# Editing a minibinder against ribosomal-protein-alanine N-acetyltransferase

The starting design was a helical minibinder of 73 residues, set against ribosomal-protein-alanine N-acetyltransferase from Micrococcales. All structures and binding outcomes here were computed, and none was measured.

Target sequence: MFESRQLSESVSMRVLRPSDAAALATAYVRNRAYLSPWEPVRPEEYYTEAWQAADISNRLVAHEAKEGYPFALFAGDMLVGRFNLAGIVRGPFQSAGLGYWVDSKYAGRGVATAAVQAIVEIARDELGLHRIEASTLLHNGGSQRVLLKSGFRQIGMAPRYLQIAGKWQDHNLYQIVLHD

Starting binder: MSKDEILKERLRPIFKKFYPKRGDIYLAVFWKVYKAMKKRGASDESLVRFLKRYYPDASDEFVEEVIEAVRAA

Predicted starting complex, target first:
């Protein structure tokens, strides 16, 4: 079972716990302006401990069923990123989806790349997955660079793929194939 | 009240005793995971592992009280 993993001298990664709801809400408040261009429109309740606890409970239900891994990044007590490996499908597909963000103060510092690379290793070596998929807005060069540095390849573009910041927006589609 | 509702309300004072500030929130998370685990037929051992993994600062007394309430239901 995956435990806490040190990504750098100051940042670690582990699965979310119920006790992380307050830190997660605080991180979303702190990063609201930074994240809003890249995320769906959120109701005001999203930025509360209660909402984040409910979300964590949903993620932990999936995690206990081995259908998702809701990782988070920590610098000391501060939550500085969320890396959700979700939608695990077995059989001939053996695939999962990856969505993530890092705190604005940790952008461009290699933290996201280190986290994605660690998740790729876990998915391949511990979970036995064949593929991870991810998508990015066309103008999200930072996320695209993280995926490319981690071994993902673009496989297409999906028009009006997700409603982000109130608009149905095109996304570049990426995958990484982990084994034969 | 259903048996599940009765159990949840018996768990609330336990969670509030050991987590005075966040007991209601921690109960809400536990309850959702517990119901999903119970529906899959998960054992009491699985529930103990969940409590210890996701409430790592939890005392043995807390875990024992929660498990005893669940077993009595």
């Amino acid at each position: 079972m995956f435990e806490s993993r040190q990504l750098s001298e100051s940042v670690s990664m582990r699965v979310l716990r119920p006790s992380d709801a307050a830190a997660l809400a605080t991180a979303y408040v702190r990063n609201r302006a930074y994240l809003s261009p890249w995320e769906p429109v959120r109701p005001e309740e999203y930025y509360t401990e209660a909402w984040q606890a409910a979300d964590i409970s949903n993620r932990l239900v999936a995690h206990e069923a081995k259908e998702g891994y809701p990782f988070a990044l920590f610098a000391g007590d501060m939550l500085v990123g969320r890396f959700n490996l979700a939608g695990i499908v077995r059989g001939p597909f053996q695939s999962a989806g990856l969505g993530y963000w890092v705190d604005s103060k940790y952008a461009g510092r290699g933290v996201a790349t280190a986290a994605v690379q660690a998740i790729v290793e876990i998915a391949r070596d511990e979970l036995g997955l064949h593929r991870i998929e991810a998508s990015t807005l066309l103008h999200n060069g930072g996320s695209q660079r993280v995926l490319l540095k981690s071994g993902f390849r673009q496989i297409g573009m999906a028009p009006r793929y997700l409603q982000i910041a109130g608009k149905w927006q095109d996304h570049n589609l990426y995958q990484i194939v982990l084994h034969d | 009240m259903s048996k599940d509702e009765i159990l949840k309300e018996r768990l609330r004072p336990i969670f509030k005793k050991f987590y005075p500030k966040r007991g209601d929130i921690y109960l809400a998370v536990f309850w959702k995971v517990y119901k999903a685990m119970k529906k899959r037929g998960a054992s009491d051992e699985s529930l103990v592992r969940f409590l210890k993994r996701y409430y790592p600062d939890a005392s043995d007394e807390f875990v024992e009280e929660v498990i005893e309430a669940v077993r009595a239901a």

The binder's second helix lay across a mostly helical site. Its Ile25 met target Glu49, Tyr26 touched target Ser19, and Val29 nestled among target Pro18, Ala53 and Ser57. Further along, Lys32, Val33, Ala36 and Arg40 followed the target from Ser57 to Ala65.

The third helix brought Phe50, Arg53 and Tyr54 to target Glu64. From the binder's loops, Arg22 formed a salt bridge with target Glu49, while Tyr55 and Pro56 rested against target Pro18 and Arg17, respectively. Each step edited the running best, initially this design.

## Step 1: Tyr26→His, Val29→Ser, Arg40→His and Pro56→Trp

Here these edits were examined together, and predicted binding was greatly diminished. No reliable pose emerged, so the new contacts were unknown. Polar serine may have suited Val29's largely nonpolar niche poorly, but no single edit could be blamed.

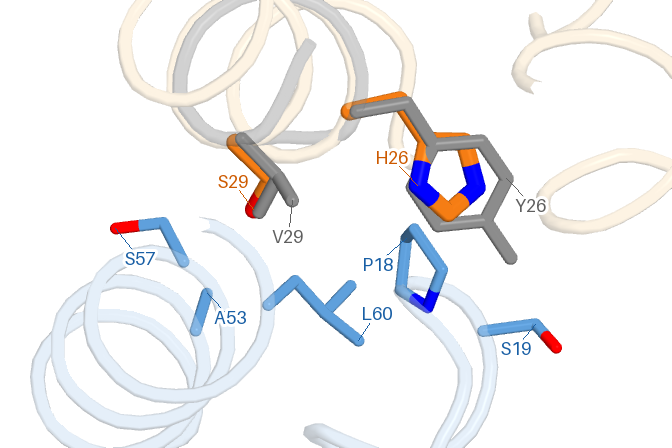
Val29→Ser and Tyr26→His are overlaid on the earlier pose near target Pro18, Ser19, Ala53 and Ser57, with old side chains gray, new ones orange and target residues blue. Each close-up shows one of several predicted models, with close polar atoms joined by dashes; the discussion ignores those that don't recur across predictions.

## Step 2: Tyr54→Arg

In the presence of Tyr54→Arg, predicted binding appeared essentially unaffected. The tyrosine had touched target Arg17, Pro18, Leu60 and His63 and hydrogen-bonded to His63 and Glu64. Arginine instead met target Val15 and formed a salt bridge with Glu3, but approached the like charge of Arg17. Binder Arg53 also lost its bridge to target Glu64. Gains and losses plausibly cancelled, and the edit was not kept.

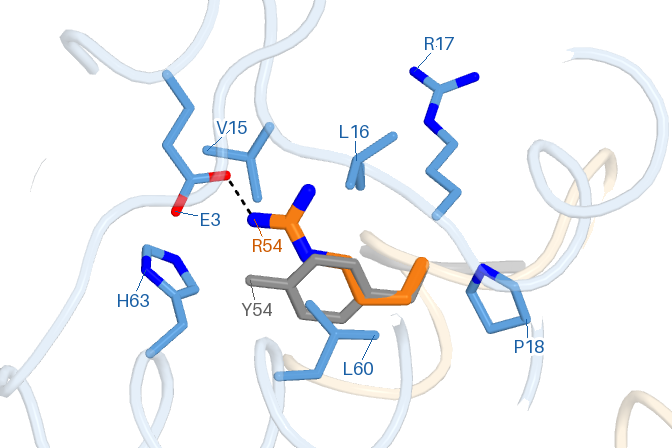
Tyr54→Arg is shown near target Glu3, Val15, Arg17 and His63.

## Step 3: Ile25→Lys, Lys32→Tyr, Ala36→Tyr and Pro56→Tyr

Against the target, this variant was predicted to perform far worse than the running best. It could not be placed with confidence. Lys32 had hydrogen-bonded to target Asn58, and little Ala36 had fitted against target Val61. Aromatic rings might have crowded that stretch, though the other edits could also have been responsible.

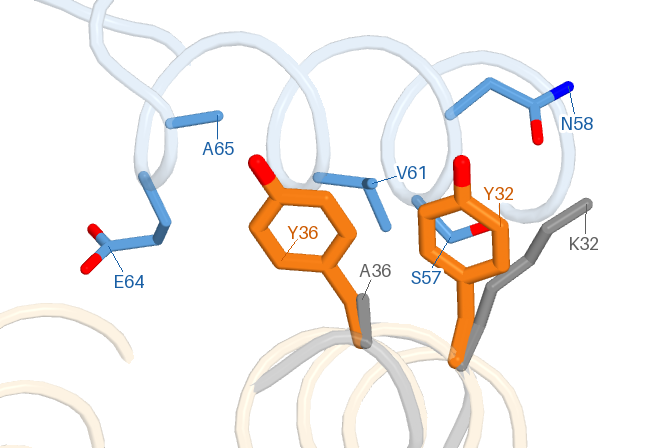
Lys32→Tyr and Ala36→Tyr are overlaid on the earlier pose beside target Ser57, Asn58 and Val61.

## Step 4: Val29→Ser, Lys32→Glu, Val33→Ile and Tyr55→Lys

By the model's reckoning, this variant was a much weaker binder than the running best, and its pose was uncertain. Val29 and Tyr55 had both touched target Pro18, so more polar replacements may have removed nonpolar packing there. The charge reversal at binder position 32 and the extra bulk facing target Leu60 were further possible causes.

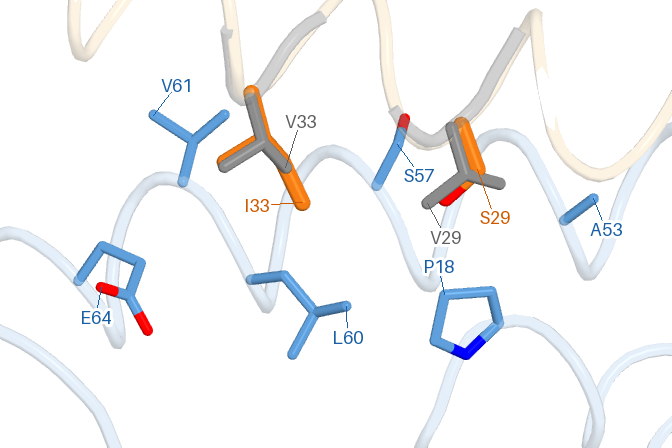
Val29→Ser and Val33→Ile are overlaid on the earlier pose near target Pro18, Ala53, Ser57 and Leu60.

## Step 5: Ile25→Val, Lys32→Tyr, Ala36→Arg and Phe50→Ile

Applied to this binder, these edits were predicted to be highly detrimental. The original residues had reached target Glu49, Ser57, Asn58, Val61 and Glu64, so much of the interface was altered at once. Without a trustworthy pose, the cause remained unresolved.

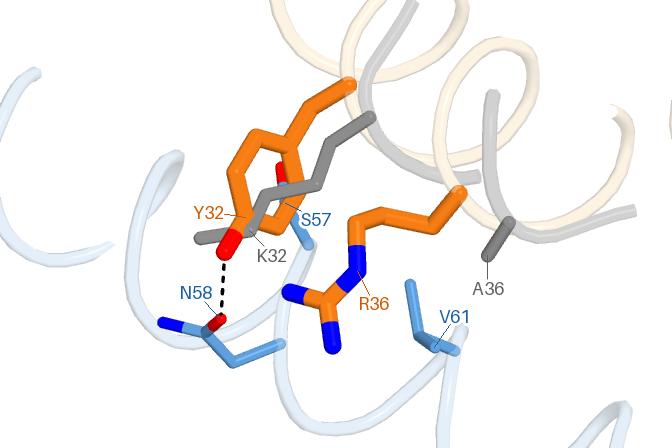
Lys32→Tyr and Ala36→Arg are shown with target Ser57, Asn58 and Val61.

## Step 6: Tyr26→Gln

Here Tyr26→Gln was examined alone, and predicted binding was diminished. Glutamine gave up the contact with target Ser19, touching Pro18 and hydrogen-bonding to its backbone instead. Binder Tyr54 also shifted its packing from target Arg17 to Glu64. A new hydrogen bond must repay the cost of shedding water, and this one may not have made up for the lost nonpolar surface.

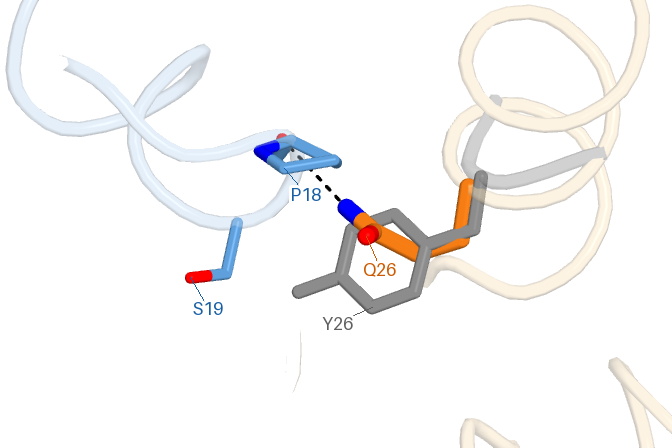
Tyr26→Gln is shown beside target Pro18 and Ser19.

## Step 7: Ile25→Met, Val29→Leu, Arg53→Met and Tyr54→Glu

With these edits present, modelled binding appeared sharply diminished, and no dependable arrangement was found. Methionine could not preserve Arg53's salt bridge to target Glu64, and glutamate at binder position 54 might have repelled that same residue. Neither effect was separated from the second-helix edits.

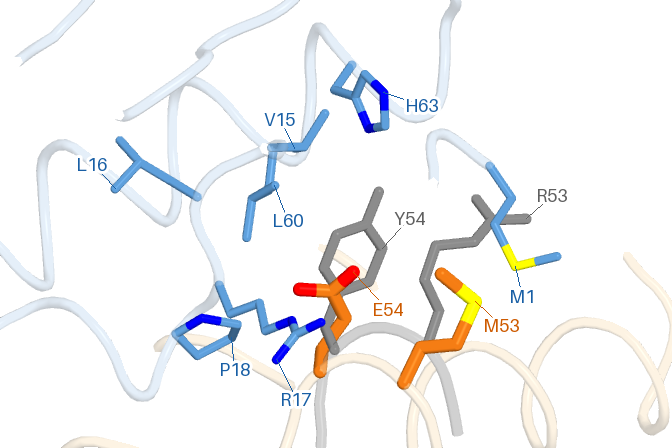
Tyr54→Glu and Arg53→Met are shown near target Met1, Arg17, Pro18, Leu60 and His63.

## Step 8: Tyr26→Phe, Arg40→Val, Arg53→Lys and Tyr54→Lys

In the prediction, this variant performed far worse than the running best, which was still the starting design. Its placement was too uncertain to explain why. Position 54 had tolerated arginine, so positive charge there seemed an incomplete explanation. Shortening Arg40, which had reached target Ala65, may have contributed.

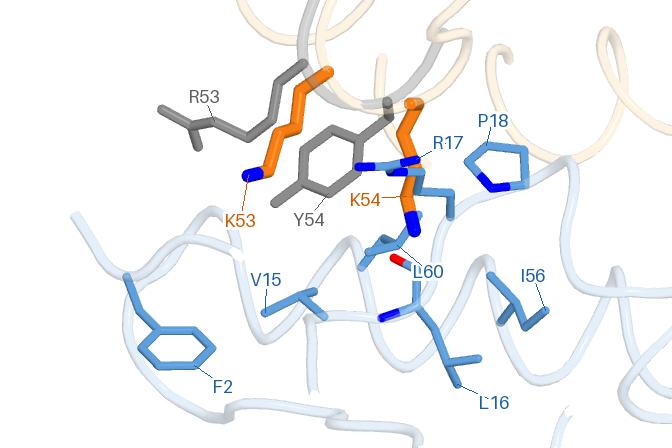
Tyr54→Lys and Arg53→Lys are overlaid on the earlier pose near target Val15, Arg17, Pro18 and Leu60.

## Step 9: Ala28→Met, Arg53→Glu, Pro56→Asp and Ile67→Met

By the model's reckoning, this variant was a stronger binder than the running best, and all four edits were carried forward. In the second helix, Met28 reached target Ala53 and Ala54, where alanine had made no steady contact. In the loop, Asp56 replaced proline's simple contact with a salt bridge to target Arg17.

Binder Glu53 still touched target Met1 but gave up the bridge to Glu64, and position 67 stayed off the interface. Binder Phe50 gained target Leu60, while Tyr54 lost target Arg17 and Pro18. The added nonpolar contact and new charge pair were plausible contributors, but neither was tested alone.

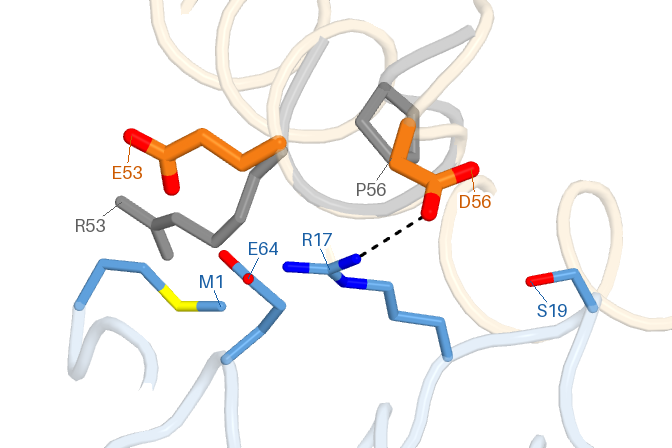
Arg53→Glu and Pro56→Asp are shown with target Met1, Arg17, Ser19 and Glu64.

## Step 10: Ile25→Val

Applied to the new running best, Ile25→Val was predicted to be detrimental. Isoleucine had leaned against target Glu49, whereas valine only grazed target Ala53. Even a charged residue offers methylene groups to pack against, and valine was probably too short to reach them.

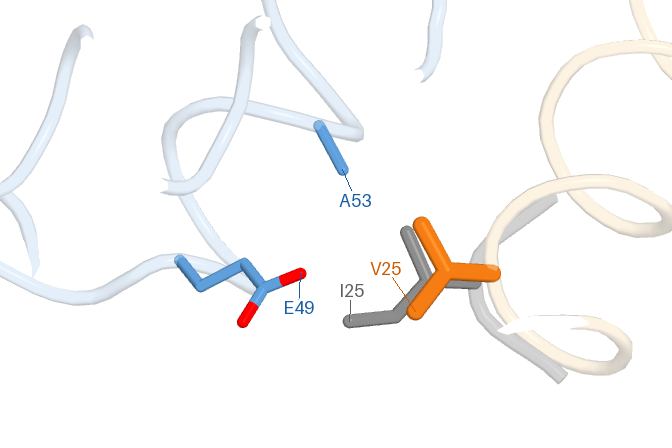
Ile25→Val is shown with target Glu49 and Ala53.

## Step 11: Tyr26→Trp, Arg49→Ala, Phe50→Leu and Asp56→Pro

Here these edits were examined as a group, and computed binding was diminished. Trp26 kept target Ser19 but lost Pro18, which Tyr26 had by then acquired, and Leu50 lost target Leu60. Salt bridges also vanished between binder Arg49 and target Glu64, and between binder Asp56 and target Arg17. New backbone hydrogen bonds elsewhere apparently did not compensate.

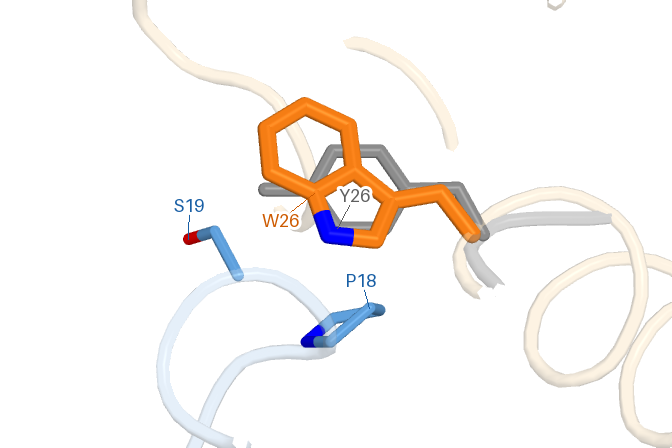
Tyr26→Trp is shown beside target Pro18 and Ser19.

## Step 12: Ala42→Arg

In the presence of Ala42→Arg, predicted binding appeared enhanced, and the edit was carried forward. This loop alanine had made no steady target contact. Arginine lay against target Glu64 and formed a salt bridge with it. Binder Arg40 gained its own bridge to Glu64 and a hydrogen bond to the backbone of target Val61. These interactions seemingly outweighed binder Phe50's lost contacts with target Leu60 and Glu64.

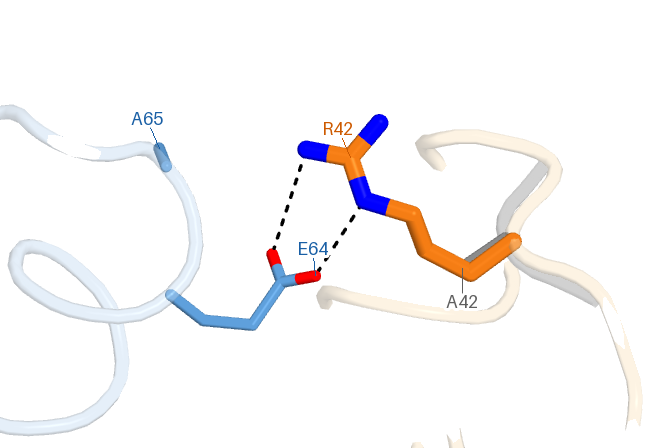
Ala42→Arg is shown with target Glu64 and Ala65.

## Step 13: Tyr55→Ala

Against the target, the Tyr55→Ala variant was predicted to perform far worse than the running best. The tyrosine had rested on target Pro18, while alanine merely brushed Ser19. Binder Phe50 and Tyr54 picked up contact with Pro18, but Tyr26 lost it, and Tyr54 left target Leu60. Aromatic rings pair well with proline, and this one probably anchored its neighbourhood.

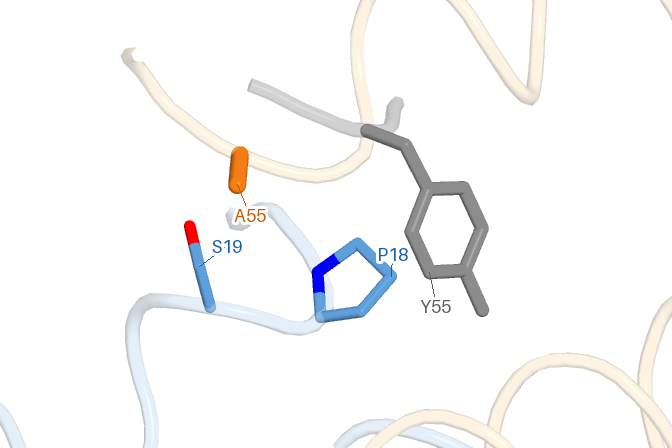
Tyr55→Ala is shown beside target Pro18 and Ser19.

## Step 14: Arg10→Lys

By the model's reckoning, the Arg10→Lys variant was about as good a binder as the running best, and it was not kept. Neither residue made steady target contact from the first helix, and the charge was preserved, which likely explained the tie.

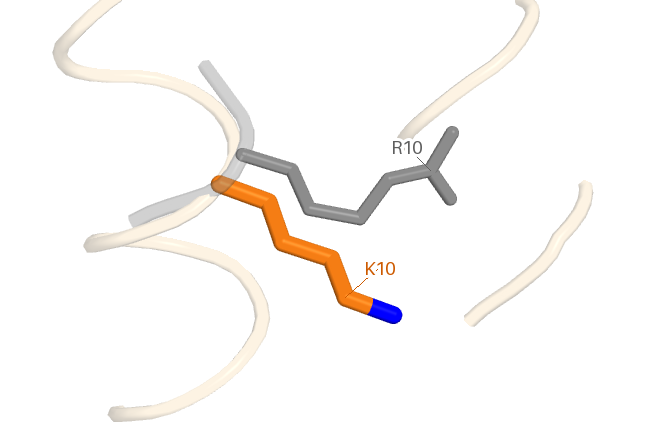
Arg10→Lys is shown with no target residue close enough to draw.

## Step 15: Ile25→Lys

Applied to this binder, Ile25→Lys was predicted to be severely detrimental. Lysine might have seemed a natural partner for target Glu49, yet no convincing pose emerged. Together with the valine result, this suggested that the position needed nonpolar bulk of the right reach, with binder Arg22 already supplying the opposite charge.

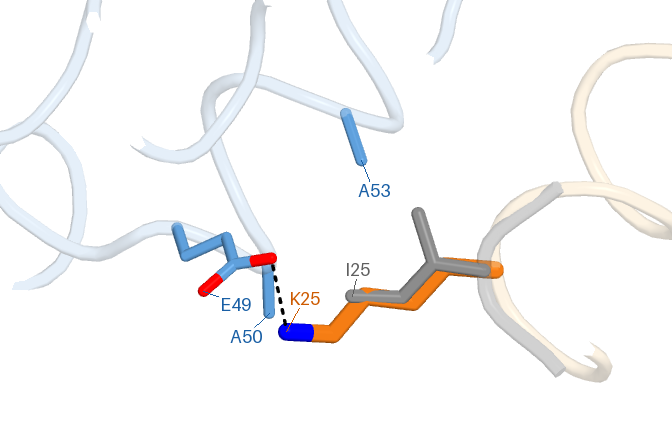
Ile25→Lys is shown with target Glu49, Ala50 and Ala53.

## Step 16: Tyr26→Leu, Lys32→His, Tyr54→Gln and Asp56→Leu

Here these edits were examined together, and predicted binding was about unchanged, so none was kept. Leu26 preserved contact with target Pro18 and Ser19, and His32 hydrogen-bonded to target Ser57 in place of Asn58. Gln54 traded target Leu60 and His63 for Pro18. Leu56 only skimmed target Arg17 and Ser19, losing a salt bridge and a hydrogen bond. Those bonds were apparently dispensable in this combination.

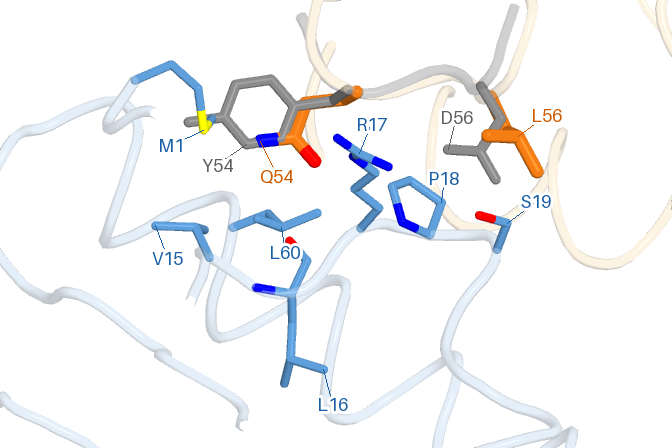
Tyr54→Gln and Asp56→Leu are shown near target Arg17, Pro18, Ser19 and Leu60.

## The final design and what the target wanted

The best design came from step 12 and carried Ala28→Met, Ala42→Arg, Arg53→Glu, Pro56→Asp and Ile67→Met. It was predicted to bind far better than the start, with a confidently modelled interface.

Final binder: MSKDEILKERLRPIFKKFYPKRGDIYLMVFWKVYKAMKKRGRSDESLVRFLKEYYDDASDEFVEEVMEAVRAA

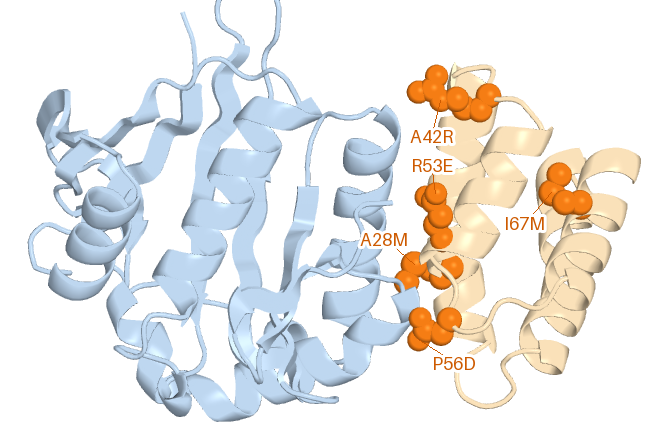
The final complex is shown with the target pale blue, the binder pale orange and side chains that differ from the start as orange spheres.

The predictions favored a largely nonpolar centre with complementary charges at its edges. Single edits supported isoleucine at binder position 25 against target Glu49, tyrosine at 55 against target Pro18, and arginine at 42, which joined Arg40 around target Glu64. Position 26 seemed to prefer nonpolar surface spanning target Pro18 and Ser19, supplied by tyrosine or, in one combination, leucine.

Met28 against target Ala53 and Ala54, and Asp56 beside target Arg17, were favored only as part of a group. Compact Val29, Val33 and Ala36 looked worth preserving, although they were never edited alone. Binder position 54 was more tolerant than its contacts implied.

The predictions disfavored shortening binder Ile25 or making it lysine, putting glutamine at 26, and cutting Tyr55 back to alanine. Replacing several established contact residues at once also usually weakened predicted binding, whereas both improvements recruited a position that had made no steady contact before.